Client: The target is a DUF3830 family protein from Actinomycetes.

Target sequence: MSEADGWWFQRTWNDFRRGTARARLSWDGGSAGVLLYDEGVPRTAAAVRAALPLRTQVVNTAWSGEMLMATETFGLAAGAAENAVRLVRPGDLTWDGKYGEICVVYGDAECRLPSGPNTVTVFGQVTDNLEGLAAFGRRRRFHGAGALRLAAEEGA

Starting minibinder: MSEYDELMLRVFKILSKVQPKESLRIILKKYLRFVPSDVVDLLLDIIESSDSSSYSEEEKEELYDEAYRIFRRLSKLAENQ

Computed backbone of the complex, before any changes:
Amino acid sequence: MSEADGWWFQRTWNDFRRGTARARLSWDGGSAGVLLYDEGVPRTAAAVRAALPLRTQVVNTAWSGEMLMATETFGLAAGAAENAVRLVRPGDLTWDGKYGEICVVYGDAECRLPSGPNTVTVFGQVTDNLEGLAAFGRRRRFHGAGALRLAAEEGA
Amino acid sequence: MSEYDELMLRVFKILSKVQPKESLRIILKKYLRFVPSDVVDLLLDIIESSDSSSYSEEEKEELYDEAYRIFRRLSKLAENQ
């Protein structure tokens, strides 16, 4: 068994729980705090912070489960992929530089493309109101796209 | 046409009963680069012939779970390659 096979899940928990920057994710009818990571993903974290505020439409796709995909293609200057993982946690915010894609995980999910498994960089984690985010996300399943905004919090 | 292409058509057929046409068009447009052009035409036909408004939310929940289970089975198969 390679070190990568045994490490990637553990690294996700360890590397992505530490950060110093705060953001707020908002939608019609609610918002949630976000901890933006820097340990383990320094270039991605910096590129995301430099691009805030981000405002986009999101859709839900069954390929990955309970995950929202931004309809916009982003050109974040994050460089090569950092600590890419396939398995994600509810509340994860993800970047896929191969396709310029930002996603938000609101429940049980696994990173996939129409062509099969995929890997992503987790750059942040929702810190509160995951239940509200999940309700917003479930509405996207059957009621179409919705707007999300990610912005730095004052004093962050 | 590959096994993944056939299964993608199958999943899109299920999703066409669940999600609004506009969402399916957005998803397809984003992922056109993964799809051969003749498969794109089949997917467009599926999307344009669908009417998700004719299904209850309970029916949509079951269909959505079916689509996700199919994707999960594919993931396991791909991992054995």
């Amino acid at each position: 068994m390679s070190e990568a096979d045994g490490w990637w899940f553990q690294r996700t928990w360890n590397d992505f729980r530490r950060g110093t920057a705060r953001a707020r994710l908002s939608w019609d009818g609610g918002s949630a705090g976000v901890l933006l990571y820097d340990e383990g993903v320094p270039r991605t974290a910096a590129a995301v912070r430099a691009a805030l505020p981000l405002r986009t439409q999101v859709v839900n796709t069954a390929w990955s489960g309970e995950m929202l995909m931004a309809t916009e293609t982003f050109g974040l200057a994050a460089g090569a992929a950092e600590n890419a993982v396939r398995l994600v946690r509810p509340g994860d915010l993800t970047w896929d530089g191969k396709y310029g894609e930002i996603c938000v995980v609101y429940g049980d999910a696994e990173c996939r493309l129409p062509s099969g498994p995929n890997t992503v960089t987790v750059f942040g984690q929702v810190t509160d109101n995951l239940e509200g985010l999940a309700a917003f996300g479930r509405r996207r399943r059957f009621h179409g796209a919705g707007a999300l905004r990610l912005a730095a919090e004052e004093g962050a | 046409m590959s096994e993944y292409d056939e299964l993608m058509l199958r999943v899109f057929k299920i999703l066409s009963k669940v999600q609004p046409k506009e969402s399916l068009r957005i998803i397809l447009k984003k992922y056109l680069r993964f799809v051969p052009s003749d498969v794109v035409d089949l997917l467009l036909d599926i999307i344009e012939s669908s009417d998700s408004s004719s299904y209850s939310e309970e029916e949509k929940e079951e269909l959505y779970d079916e689509a996700y289970r199919i994707f999960r089975r594919l993931s396991k198969l791909a991992e054995n390659q």

Consultant: Every structure and binding outcome here comes from computational prediction, not from measurement.

Client: What does S23T+K30V do in the first round?

Consultant: Binder S23 only grazes target V59, G144 and A145, while K30 lies against M69 and hydrogen-bonds to the backbone of A70 and E72. The new design is predicted to bind more tightly and becomes the running best. T23 now rests on target V59, and V30 on W63 and M69. Compact, branched side chains may suit these nonpolar surfaces, though neither substitution is isolated.

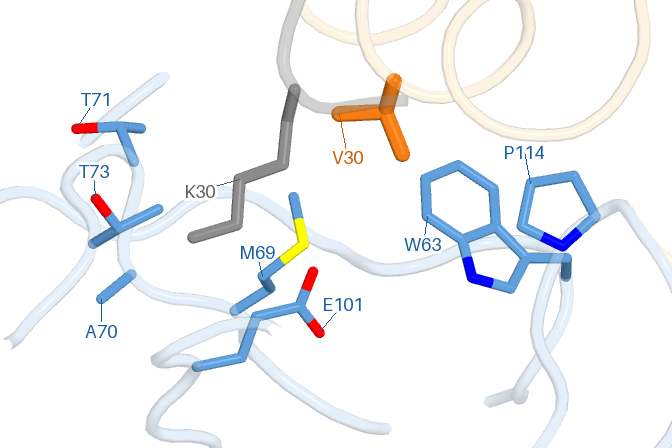
K30V near target W63, M69 and A70, with the old side chain gray, the new one orange and target residues blue. Only one of the repeated predictions is pictured each time, with dashes for its possible hydrogen bonds; the text follows the consensus of the predictions, so the two can differ.

Client: What about E61P+A78S?

Consultant: Binder E61 forms a salt bridge with target R141 and touches F142; A78 meets S115. The pair is computed to be strongly unfavorable, with no reliable placement of the binder. Proline removes the charge and probably distorts helix 4.

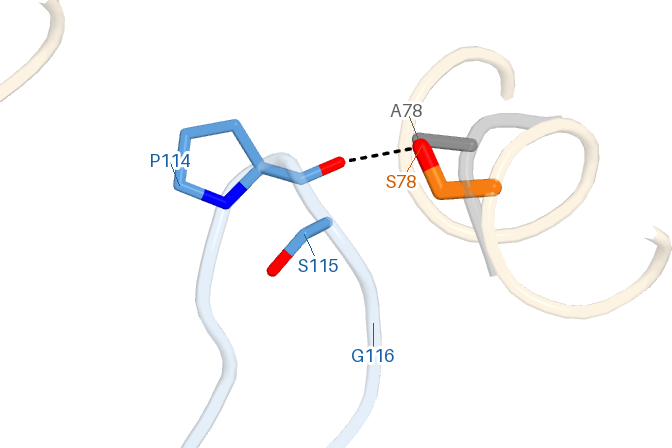
A78S beside target P114, S115 and G116.

Client: And V18A+K60R?

Consultant: Both binder residues lean on target F142. This variant scores below the running best. R60 keeps that contact, but A18 hardly reaches it, so poorer coverage of the ring may be responsible.

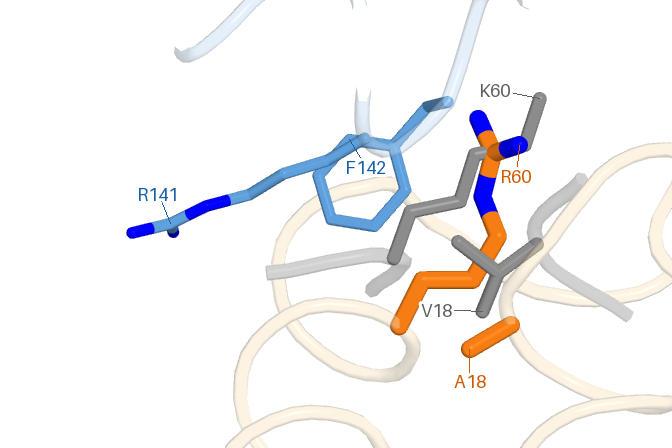
V18A+K60R with target R141 and F142.

Client: How does D38S fare?

Consultant: Binder D38, in helix 3, has no lasting contact with the target. Predicted binding is essentially unchanged, and the substitution is not kept. Serine makes no contact either.

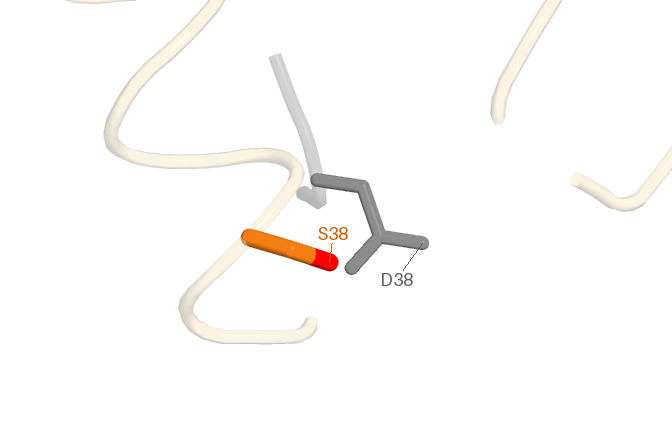
D38S, with no target residue close enough to draw.

Client: What happens with K60Q+E61D?

Consultant: Both original side chains touch target F142, and binder E61 also pairs with R141. The result is expected to be a weaker binder. Q60 still meets F142, whereas D61 keeps the salt bridge but loses the ring. Glutamate's extra length may matter alongside its charge.

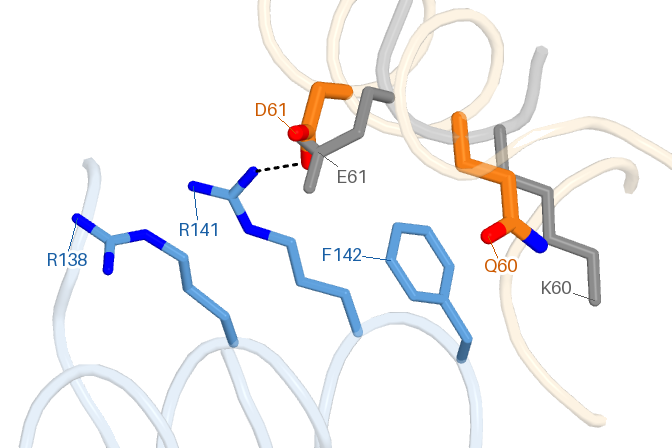
K60Q+E61D near target R138, R141 and F142.

Client: And K60S+E61W at the same positions?

Consultant: These again replace the binder's lysine on target F142 and its glutamate on R141 and F142. The design underperforms badly in silico, and its position on the target is uncertain. Serine is probably too short for the ring, and tryptophan cannot form the salt bridge.

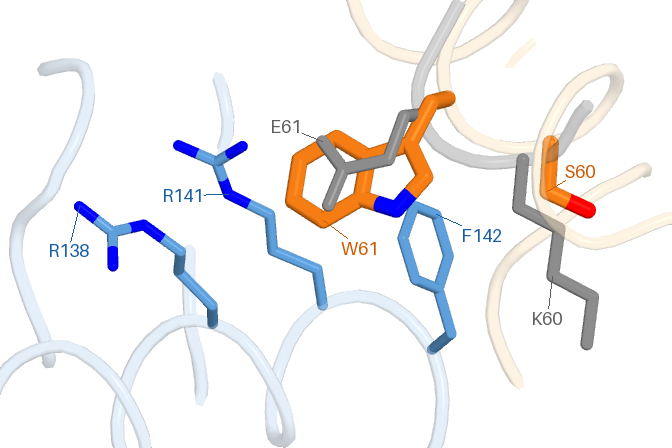
K60S+E61W near target R138, R141 and F142.

Client: What does E57Q+S75G give?

Consultant: Binder E57 hydrogen-bonds to target H143, and S75 to R112 and the backbone of L113 and G116. The combination is predicted to bind more weakly. Those bonds disappear: Q57 just brushes F142, and G75 brushes R112 and P117. This round cannot tell which loss matters.

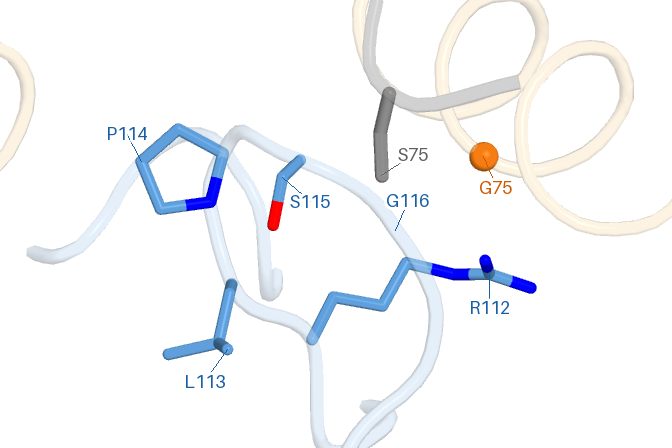
S75G beside the target loop from R112 to G116.

Client: How about Y68L+A78Q?

Consultant: Binder Y68 covers target A62, S64 and G65, and A78 sits against S115. The pair is computed to be unfavorable. L68 reaches only G65, and Q78 holds no contact. A broad ring may cover this loop better than leucine does.

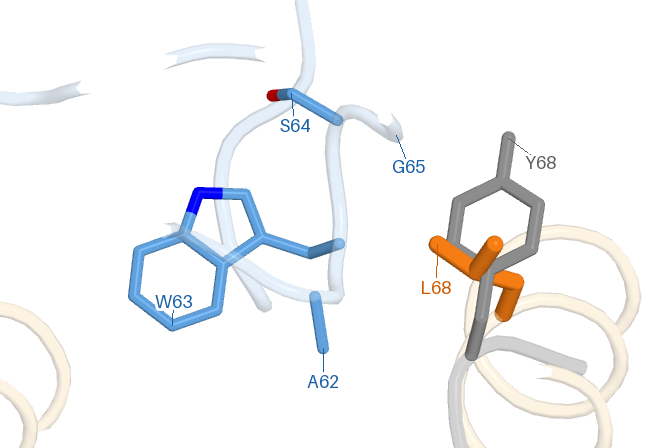
Y68L against target A62, W63, S64 and G65.

Client: Where does T23G+E57W land?

Consultant: Binder T23 contacts target V59, and E57 bonds to H143. The variant scores far below the running best and yields no trustworthy bound arrangement. Glycine strips away a contacting side chain, and tryptophan puts bulk in place of a hydrogen-bond acceptor; either could be responsible.

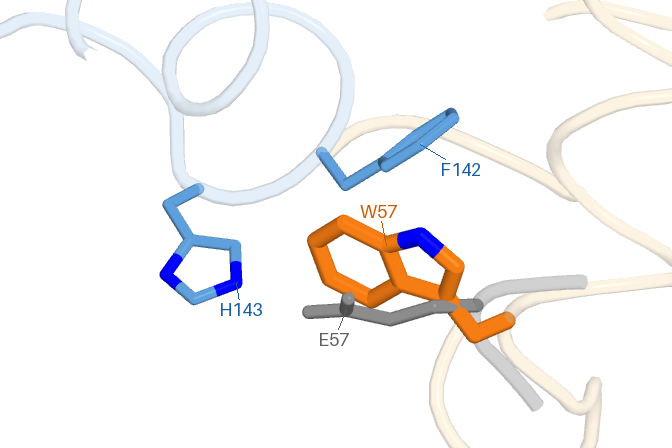
E57W next to target F142 and H143.

Client: And V35A+Y68P?

Consultant: Binder V35, in a loop, touches target P114 and S115, while Y68 spans A62, S64 and G65. The design is expected to be a weaker binder. Neither replacement holds a contact, and the binder's E61 loses its salt bridge to R141. New hydrogen bonds elsewhere apparently fail to compensate, and proline may also strain helix 4.

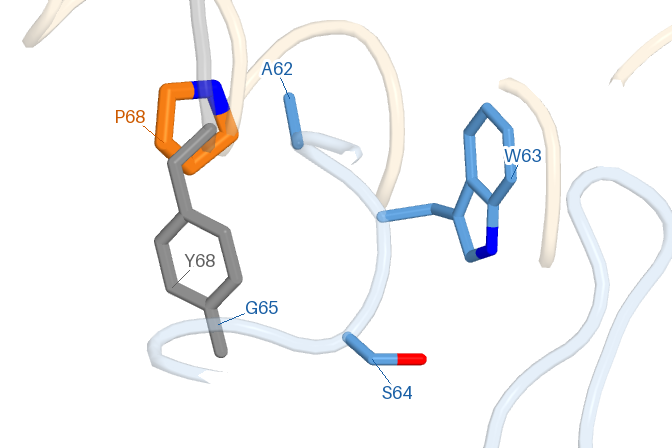
Y68P by target A62, W63, S64 and G65.

Client: What comes of Y4G+V30I?

Consultant: Binder Y4 skims target P114, and V30 nestles against W63 and M69. This pair underperforms the running best in silico. G4 makes no contact, and I30 keeps M69 but trades W63 for T71. Valine may fit better, although the missing tyrosine could also explain it.

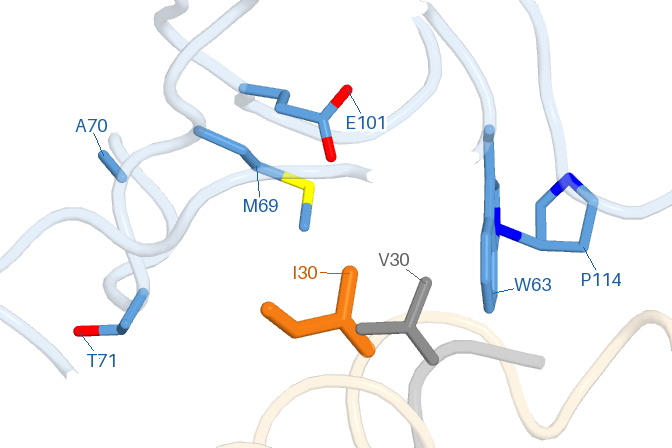
V30I among target W63, M69, T71 and P114.

Client: What about Y31V+R72I?

Consultant: Binder Y31 rests on target W63 and P114, while R72 lightly touches W63 and E110. The design is predicted to bind more tightly, so both substitutions join the running best. V31 has no stable contact, and I72 only skims W63 and R112. Elsewhere, binder Y4 gains a hydrogen bond to the P114 backbone. Removing a positive charge near target R112 may help, but the contacts offer no clear explanation.

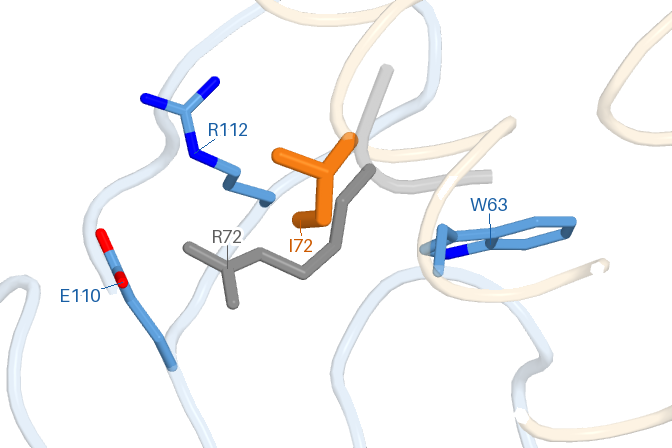
R72I near target W63, E110 and R112.

Client: How does V18T+F71Y do?

Consultant: Binder V18 touches target F142, and F71 lies on A62 and W63. The change is computed to be highly unfavorable. T18 retains F142, and Y71 gains a hydrogen bond to the L113 backbone. However, binder S75 loses its bonds to L113 and G116, and E79 its salt bridge with R112. The added hydroxyls may sit poorly in these largely nonpolar spots.

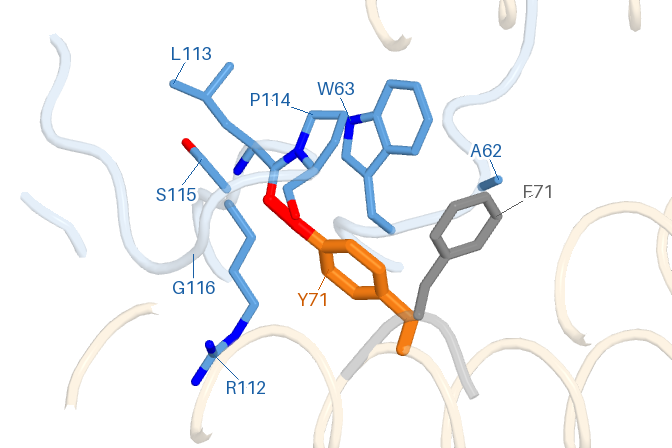
F71Y between target A62, W63 and the R112 to G116 loop.

Client: What does S75G do alone?

Consultant: Binder S75 hydrogen-bonds to target R112 and the L113 and G116 backbone, and touches P114. The variant outperforms the running best in silico and replaces it. G75 makes only glancing contact with that loop, but binder Q19 gains a bond to the target N60 backbone, V30 reaches P114, and Y64 reaches A62. Removing the side chain may let the binder settle differently. This points to E57Q as the liability in round seven, although the background has since changed.

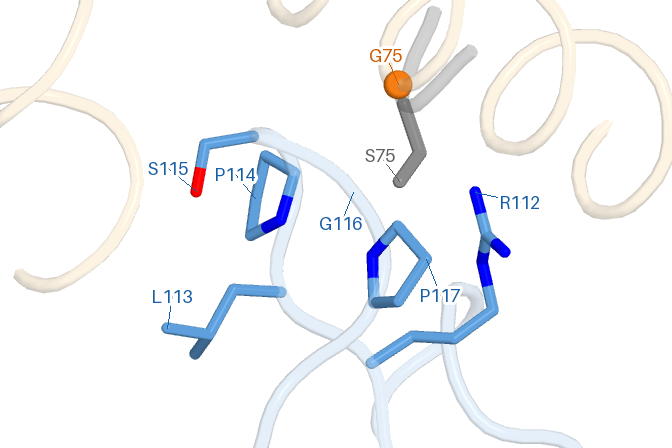
S75G alongside target R112 to P117.

Client: And M8F?

Consultant: Binder M8, in helix 1, is in slight contact with target P114. The variant is predicted to bind much more weakly. F8 presses more fully on P114, but binder Y4 and Q19 lose their bonds to the target backbone, and R33 its salt bridge with E101. The rigid ring probably nudges the binder out of position.

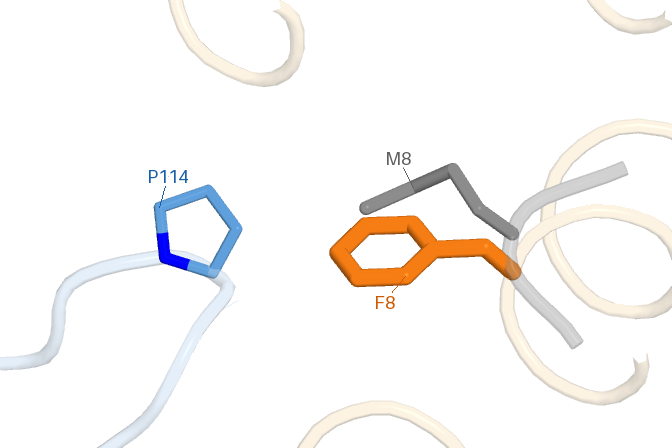
M8F beside target P114.

Client: What about M8F+L74A?

Consultant: Binder M8 and L74 each graze target P114. This design scores well below the running best, by a large margin. The binder shifts, with F8 on target W63 and P114 and A74 just reaching R112, while the Y4 and Q19 backbone contacts again break. Trimming the leucine apparently does not offset the ring's bulk.

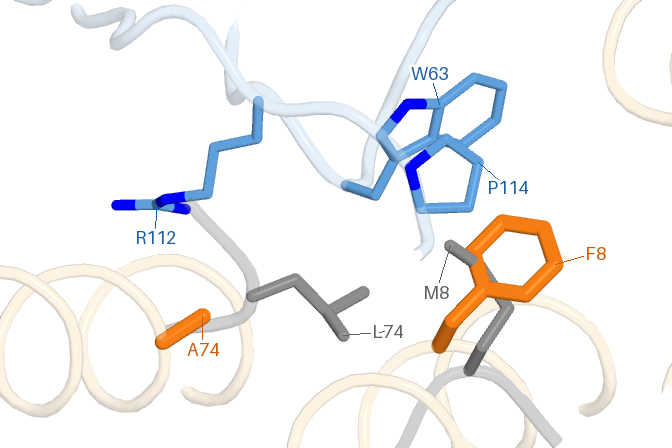
M8F+L74A near target W63, R112 and P114, with the old binder laid onto the new pose.

Client: How does Y4A+I26V turn out?

Consultant: Binder Y4 hydrogen-bonds to the target P114 backbone, and I26 bridges V59 and T71. The result is expected to be a weaker binder. A4 loses its contact, V26 keeps only T71, and binder P20 comes away from F142 and H143. Both side chains may need their original reach.

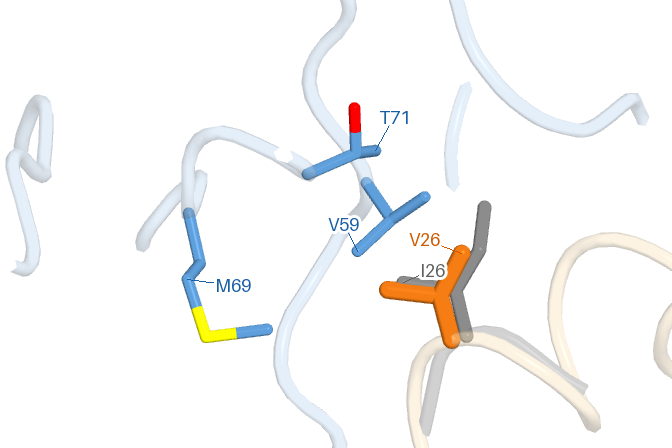
I26V near target V59, M69 and T71.

Client: And S37D+K76E?

Consultant: Neither binder residue has a persistent target contact. The pair scores about level with the running best and is not carried forward. Both new acids stay clear of the target, which probably explains the indifference.

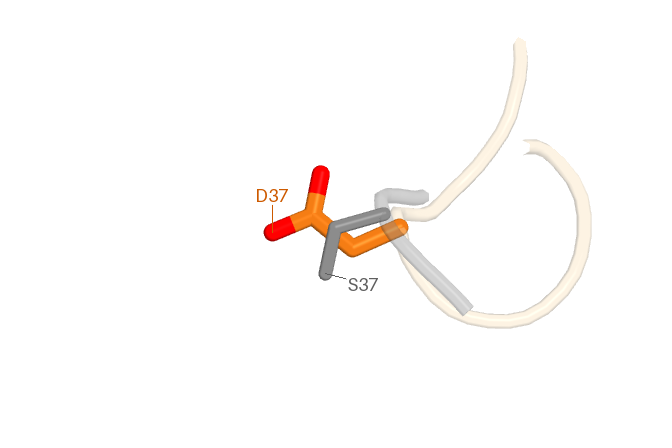
S37D, with no target residue near enough to show.

Client: Which design is best overall?

Consultant: The one from round fourteen, carrying S23T+K30V+Y31V+R72I+S75G. It is predicted to bind far more tightly than the start, with a confidently modelled interface.

Final sequence: MSEYDELMLRVFKILSKVQPKETLRIILKVVLRFVPSDVVDLLLDIIESSDSSSYSEEEKEELYDEAYRIFIRLGKLAENQ

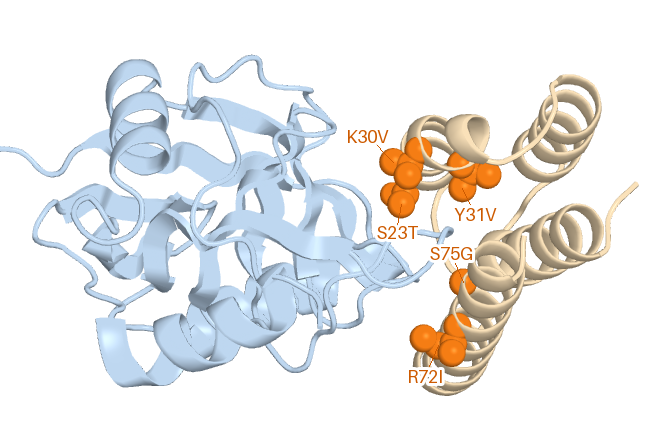
The final complex, with the target pale blue, the binder pale orange and side chains that differ from the start as orange spheres.

Client: So what does this target want from a binder?

Consultant: Around target R141, F142 and H143, the predictions favor glutamates at binder positions 57 and 61, with V18, P20 and K60 covering the F142 ring. Across target V59, W63, M69 and T71, they favor branched side chains: binder T23, I26, I27 and V30. The binder's aromatic Y64, Y68 and F71 cover the target loop from N60 to S64. Along target R112 to G116, they favor the binder's Y4 hydrogen bond, I72, a small A78 and glycine at 75. Binder R33 supplies a salt bridge to target E101.

They disfavor phenylalanine at binder position 8. Proline in helix 4, tryptophan at 57 or 61, added hydroxyls at 18 and 71, and shortened contact residues also look risky, though that evidence comes from paired substitutions. Binder positions 37, 38 and 76 appear tolerant.